# A nanobody against the protease inhibitor Inh

The target is the protease inhibitor Inh from Pseudomonas.

Target sequence: MANSLLLLSPAQLAGNWTFYPQDDVDQACTVRLIAENRAFSPEVKCLQAWLGEVPKSWSPTPDGLFLMGNDGTDIVHMNRIEPGHYEVQLGAQRILVMVRANN

Starting nanobody, numbered sequentially along the chain: QVQLVESGGGLVQAGGSLRLSCAASGFTDPIVQMHWYRQAPGKEREWVAAILVEGGHTHYADSVKGRFTISRDNAKNTVYLQMNSLKPEDTAVYYCNVVTELPNGDYLGYWGQGTQVTVSA

Folding the sequences together gives this model.
Amino acid sequence: MANSLLLLSPAQLAGNWTFYPQDDVDQACTVRLIAENRAFSPEVKCLQAWLGEVPKSWSPTPDGLFLMGNDGTDIVHMNRIEPGHYEVQLGAQRILVMVRANN
Amino acid sequence: QVQLVESGGGLVQAGGSLRLSCAASGFTDPIVQMHWYRQAPGKEREWVAAILVEGGHTHYADSVKGRFTISRDNAKNTVYLQMNSLKPEDTAVYYCNVVTELPNGDYLGYWGQGTQVTVSA
């Protein structure tokens, strides 16, 4: 018998999120995750500086979410640290933080 | 009744290979994602690889890229993890995870019991 748990739904993950490098909170960029078609607002282009490409879609996972490029290509798996707070290590010493935006 | 059965774990020397399998059965909702996770003693569970059913796209953690390959048998709901060039730090219990989409659009994830992989120096 397999144990089961609900993932956060696209509707629960949608909305405004602020992305910033952990070492430079002043470089923050707020991006809207759109539940329909798991897309992004145009502000997502800001992420290219850290990710090397512009994400085109996202998908919930059991412990986070994928940010994906064209044709579903692999960019990163953002890991849930706690509700409303996700992180991923980029390269040797940089952590990208993704937190629910306040209003 | 949903069942996930992992197999293929074992003891292997560094540099060796193993192939893990996860046979998924009993699903009444469409499977949308299949994952492998691992948990080393004293560490938190770590995502390793995934395959998305739509499009067949594969995704890997940086620590395993180029060494591990996830694949899926389209005729069965079976997912595989081919692990090459194994290192002692790959030692962990490996878990299969299968995500389904419910009629209301929610995602429901199912976990297997795990299979032990031990890589000796």

Every structure and binding effect described here is a computational prediction, not a measurement.

## 1. Tyr110His

The first substitution replaces Tyr110 in the binder's CDR3, which rests against Ala2 and Ser4 at the target's N-terminus. The predicted interaction between the target and the Tyr110His variant benefits, making this the best design so far.

Histidine gives up Ala2 but keeps Ser4 and adds a hydrogen bond to it. Elsewhere, binder His57 stops packing against target Asp71. The smaller ring, with its polar nitrogens, probably makes a better partner for serine.

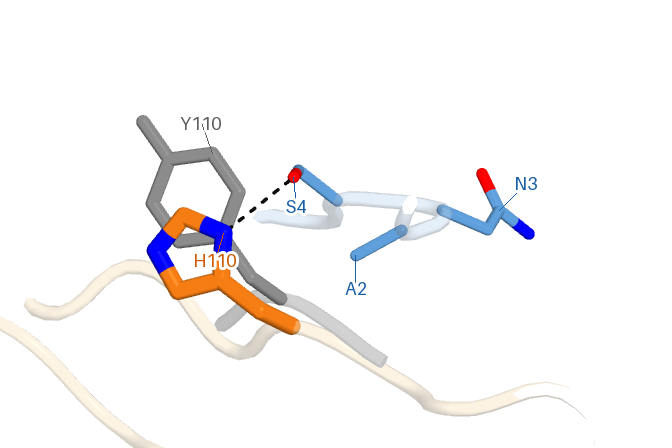
Tyr110His beside target Ala2, Asn3 and Ser4, with the old side chain in gray, the new one in orange and target residues in blue. The close-ups each come from a single predicted structure, whose polar contacts are dashed; some don't hold up in repeat predictions, and the text doesn't count them.

## 2. Gly109Ala

This variant adds a methyl group to CDR3 Gly109, whose backbone hydrogen-bonds to that of target Leu5. In silico, its affinity declines sharply relative to the best design so far.

The backbone bond survives, and alanine reaches target Pro62, while binder Asn97 loses that proline. Binder Leu52 and Tyr107 gain contacts with target Met68 and Pro10, respectively. Even a methyl group may crowd the place where the two backbones meet.

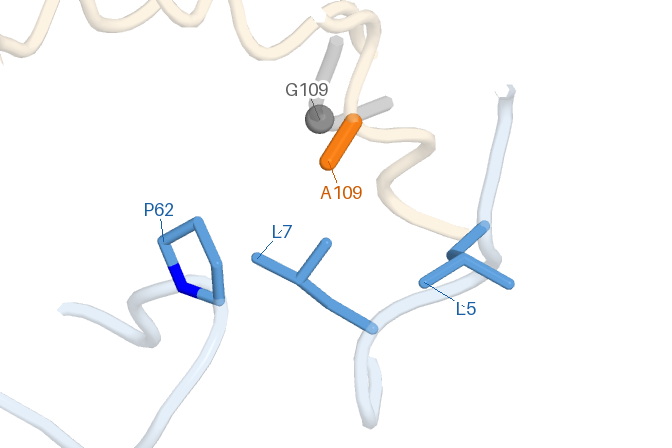
Gly109Ala with target Leu5, Leu7 and Pro62.

## 3. Leu108Ile

CDR3 Leu108, which lies against target Ser4, Leu5 and Leu6, becomes its isomer isoleucine. Under Leu108Ile, predicted binding to the target is much worse.

Only the Ser4 contact remains. Isoleucine branches closer to the backbone, and in this design it apparently cannot reach the target's two leucines.

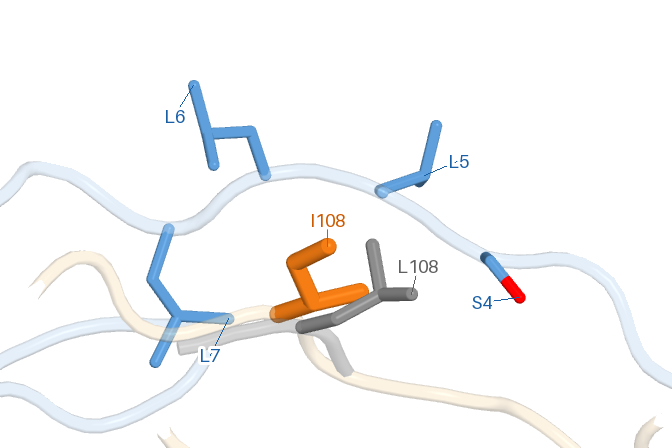
Leu108Ile with target Ser4, Leu5, Leu6 and Leu7.

## 4. Thr58Tyr

Thr58 in CDR2 only grazes target Asp74, and here it becomes tyrosine. The Thr58Tyr variant probably binds the target far less well, according to the prediction.

Tyrosine finds no lasting contact. The neighboring His57 loses target Thr73, although binder Leu52 gains target Met68 and binder Glu54 forms a salt bridge with target Arg38. These shifts do not explain so large a decline, though they suggest an indirect effect on the loop.

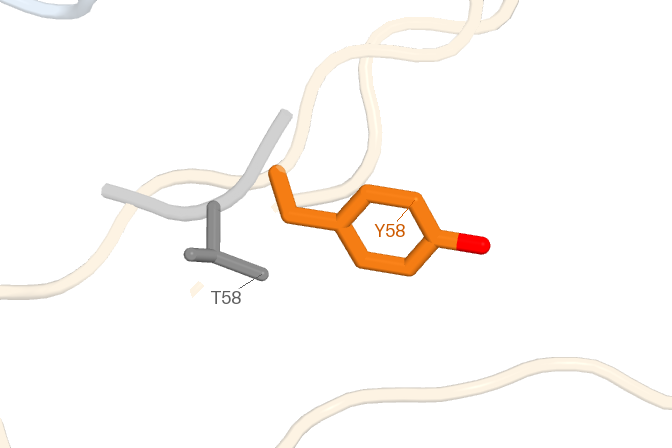
Thr58Tyr, with no target residue near enough to be drawn.

## 5. Tyr107Asp

Aspartate replaces CDR3 Tyr107, which packs against target Leu7 and Pro60, hydrogen-bonds to Arg38, and pairs its backbone with Leu7. The calculations indicate that Tyr107Asp disfavors complex formation.

Aspartate keeps both interactions with Leu7 but loses Pro60 and, despite its complementary charge, Arg38. Binder Gln33 also loses its hydrogen bond to target Ser59, and binder Tyr37 and His57 lose target Pro62 and Thr73, respectively. A short, charged side chain seems unable to cover the surface that the ring spans.

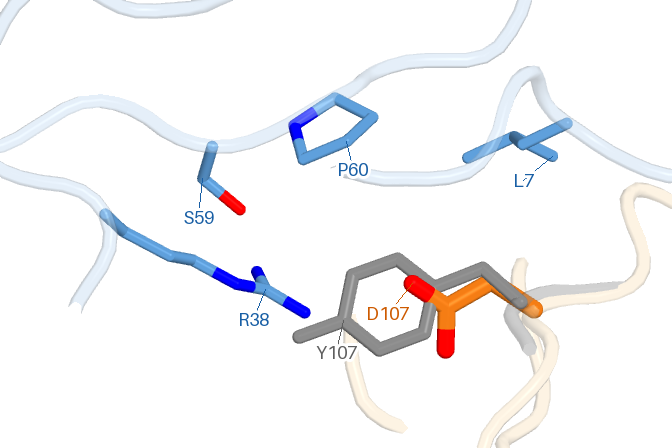
Tyr107Asp with target Leu7, Arg38, Ser59 and Pro60.

## 6. Gly109Val

Binder Gly109, the backbone partner of target Leu5, now becomes valine. With Gly109Val, the modelled binder may well hold the target far less avidly.

The nanobody adopts a different pose, in which valine has no stable contact with the target. As with alanine, lack of room is the likely cause, and here the backbone pairing itself is lost.

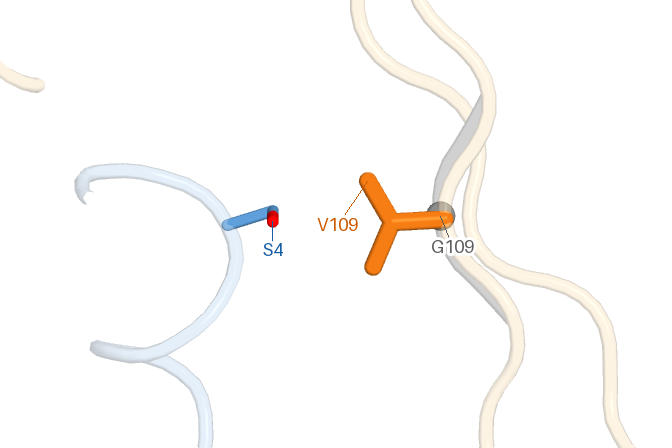
Gly109Val near target Ser4, with the old binder laid onto the new pose.

## 7. Ala50Asp

Ala50 in CDR2 sits against the ring of target Phe66, and this substitution gives it a carboxylate. The predicted interaction with the target suffers greatly.

No reliable pose emerges, so the new contacts cannot be described. A plausible reason is that aspartate is both larger than alanine and charged, and burying a charge against a nonpolar ring is costly.

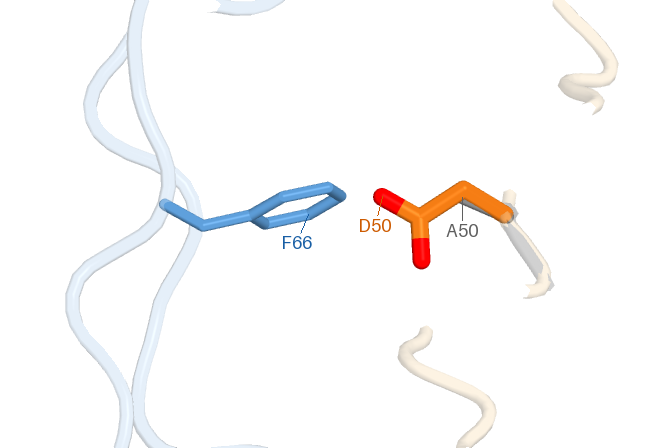
Ala50Asp near target Phe66, with the variant laid onto the earlier design's pose.

## 8. Leu102Met

Methionine replaces CDR3 Leu102, which makes only glancing contact with target Leu6. The variant's computed affinity falls below that of the best design so far.

Methionine brushes Leu6 just as lightly, so the contacts offer no explanation.

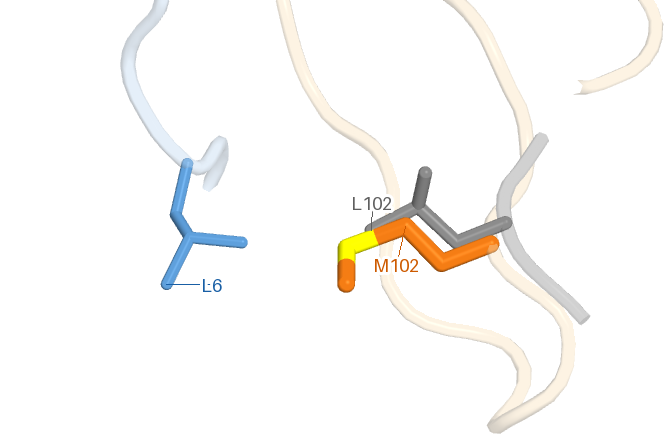
Leu102Met with target Leu6.

## 9. Leu108Met

Binder Leu108, lying along target Ser4, Leu5 and Leu6, becomes methionine. Under Leu108Met, predicted binding is essentially unaffected, and the best design so far keeps its leucine.

Methionine preserves the same contacts. Its flexible, nonpolar chain presumably covers this stretch much as leucine does.

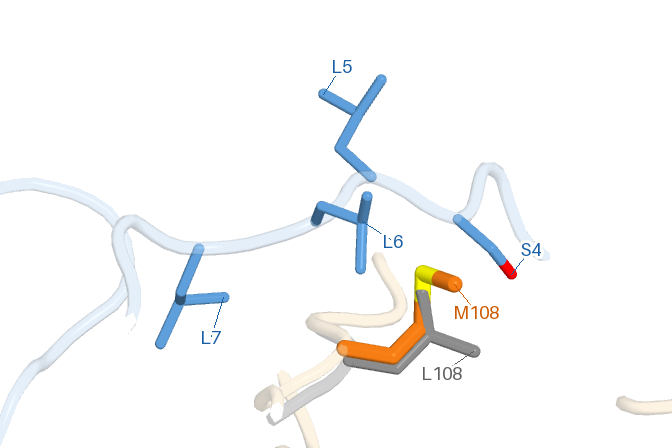
Leu108Met with target Ser4, Leu5, Leu6 and Leu7.

## 10. Ala50Met

Binder Ala50, against target Phe66, is lengthened to methionine. The Ala50Met variant is expected to bind the target much worse.

Methionine still touches Phe66, but binder His35 no longer does, and binder His57 loses target Thr73. Together with the aspartate result, this suggests a tight space in which a larger side chain is unwelcome even when it is nonpolar.

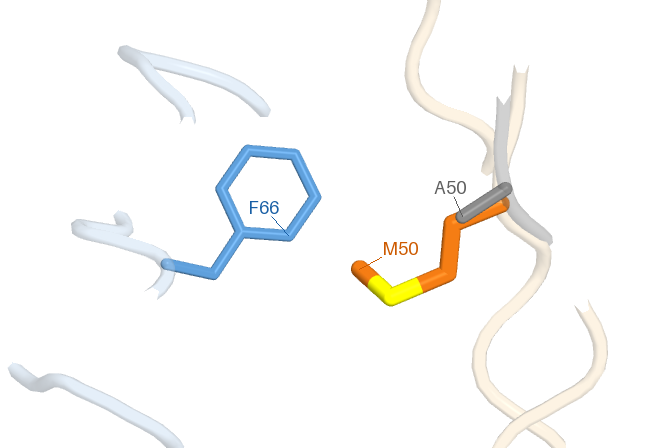
Ala50Met with target Phe66.

## 11. Tyr107Trp

Tryptophan replaces binder Tyr107, which touches target Leu7 and Pro60 and hydrogen-bonds to Arg38 and the Leu7 backbone. The calculations indicate that Tyr107Trp favors complex formation. This variant, which also carries His110, becomes the best design so far.

Tryptophan keeps the backbone bond and the packing against Leu7 and Pro60. It trades the Arg38 hydrogen bond for packing against that residue, and extends to target Ser9 and Pro10. Binder Asp106 gains target Leu6, while binder Asn97 loses target Pro62. Given the result with aspartate, broad coverage by a ring appears to matter more here than charge.

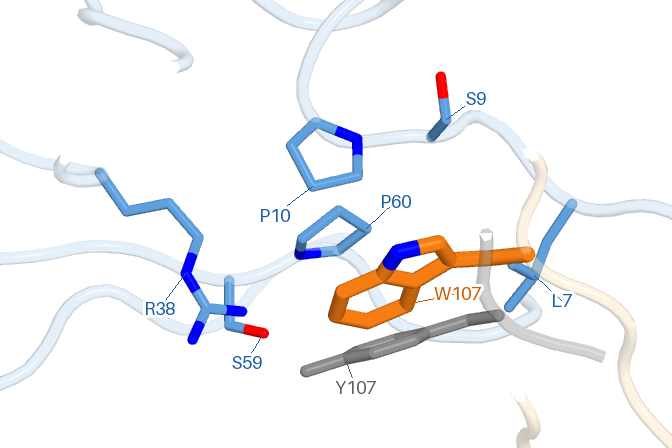
Tyr107Trp with target Leu7, Ser9, Pro10, Arg38, Ser59 and Pro60.

## 12. Thr58Ile

Binder Thr58, at the fringe of the interface near target Asp74, becomes isoleucine. With Thr58Ile, the model suggests that the binder may well grip the target less avidly.

Like tyrosine, isoleucine makes no persistent contact, and binder His57 again loses target Thr73. Threonine may help to position its neighbors in CDR2, although the same contact also disappears after unrelated substitutions.

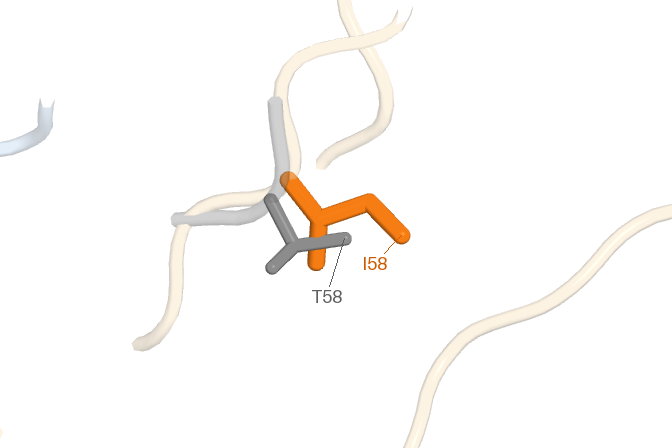
Thr58Ile, with no target residue within drawing range.

## 13. Gly109Trp

This variant places tryptophan at binder Gly109, opposite the backbone of target Leu5. Its predicted interaction with the target suffers badly.

The pose shifts, and tryptophan lies against target Leu7 without the bond to Leu5. Binder Val2 and Leu4 lose target Ala2, and binder His35 loses target Thr61. New contacts from binder Trp47, His57 and His59 evidently do not compensate. Every side chain tried here is disfavored, which points to a site with room only for glycine.

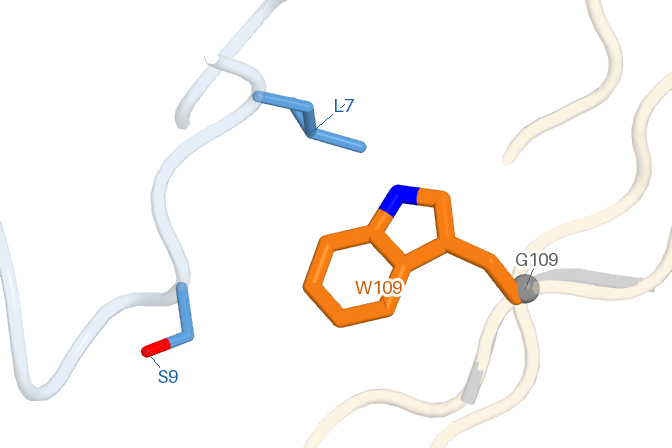
Gly109Trp with target Leu7 and Ser9, the old binder laid onto the new pose.

## 14. Asp106Tyr

CDR3 Asp106, which now rests against target Leu6, becomes tyrosine. In silico, the variant's affinity declines relative to the best design so far.

Tyrosine touches the same leucine and gains no other partner. A ring might seem the better match for leucine, and the contacts leave the decline unexplained.

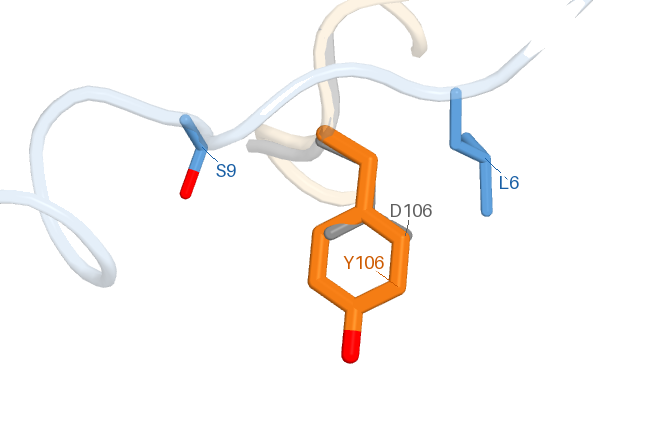
Asp106Tyr with target Leu6 and Ser9.

## 15. His59Lys

Lysine replaces CDR2 His59, which packs against target Phe66, Met68 and Asp74 and hydrogen-bonds to the backbone of Gly72. Under His59Lys, binding is predicted to be worse.

Lysine keeps these contacts but forms no salt bridge with Asp74. Binder Tyr60 loses its backbone hydrogen bond to that aspartate, and binder His57 loses target Thr73. The rigid histidine ring may hold this part of the interface in place better than a flexible chain does.

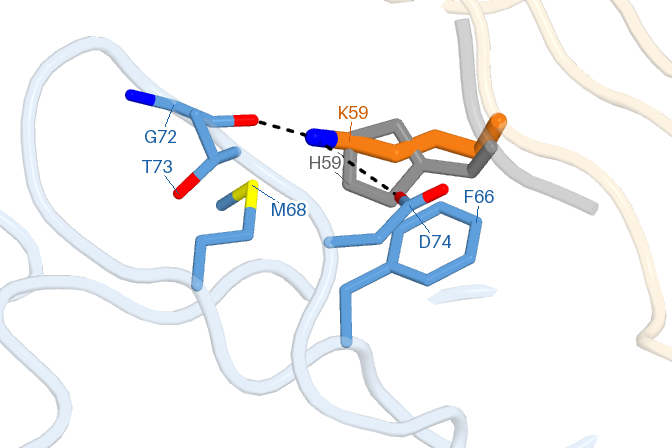
His59Lys with target Phe66, Met68, Gly72, Thr73 and Asp74.

## 16. Leu108Ile

Isoleucine again replaces binder Leu108, which touches target Ser4, Leu5 and Leu6, this time with Trp107 next door. The variant is predicted to bind about as well as the best design so far, and leucine stays.

Isoleucine loses Leu5 but now holds Leu6 as well as Ser4. The same substitution carried a large predicted penalty beside Tyr107, so tryptophan may steady the loop enough to accommodate it. A substitution's effect can depend on its neighbors.

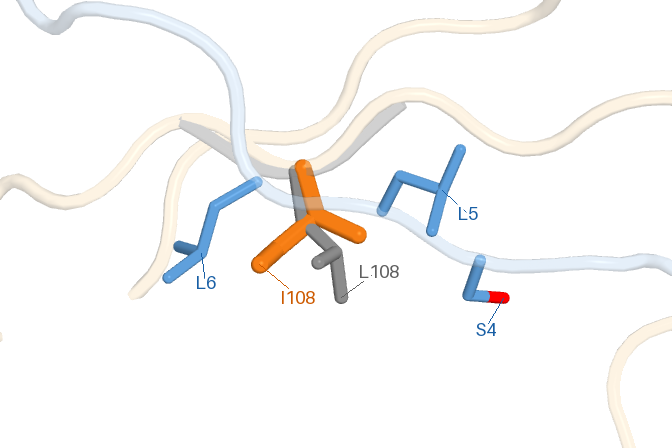
Leu108Ile with target Ser4, Leu5 and Leu6.

## The final design

The best design overall carries Tyr107Trp and Tyr110His, and is predicted to bind far better than the starting nanobody, with a confidently modelled interface.

Final sequence: QVQLVESGGGLVQAGGSLRLSCAASGFTDPIVQMHWYRQAPGKEREWVAAILVEGGHTHYADSVKGRFTISRDNAKNTVYLQMNSLKPEDTAVYYCNVVTELPNGDWLGHWGQGTQVTVSA

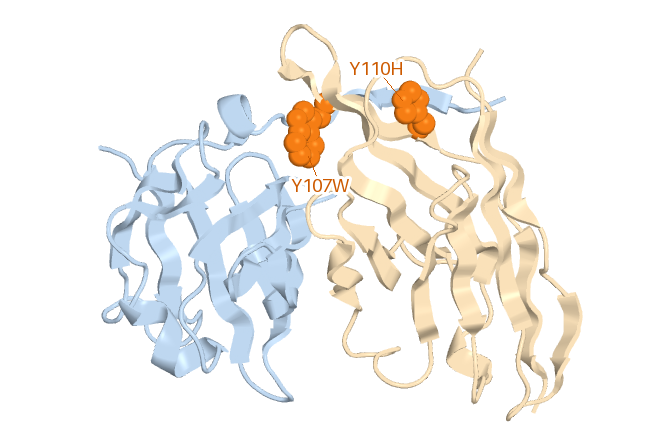
The final complex, with the target in pale blue, the binder in pale orange and the side chains that differ from the start as orange spheres.

## What this target wants from a binder

The predictions favor a binder that pairs its backbone with the target's N-terminal stretch: binder Val2 with target Ala2, Trp111 with Asn3, Gly109 with Leu5, and Trp107 with Leu7. Along this stretch, they favor a large aromatic ring at binder position 107, glycine at 109, and histidine at 110 to hydrogen-bond with target Ser4. Position 108 suits leucine or methionine, while isoleucine is tolerated only alongside Trp107.

A second patch surrounds target Pro62 and Phe66, covered by binder His35, Tyr37, Trp47, Ala50, Leu52 and His59, with binder Lys65 forming a salt bridge to target Asp74 nearby. Here the predictions favor a small, nonpolar residue at 50 and histidine over lysine at 59.

They disfavor any side chain tried at 109, bulk or charge at 50, and a short acid at 107. They also favor keeping binder Thr58, Leu102 and Asp106, where each replacement lowers predicted binding despite the residues' limited contact with the target.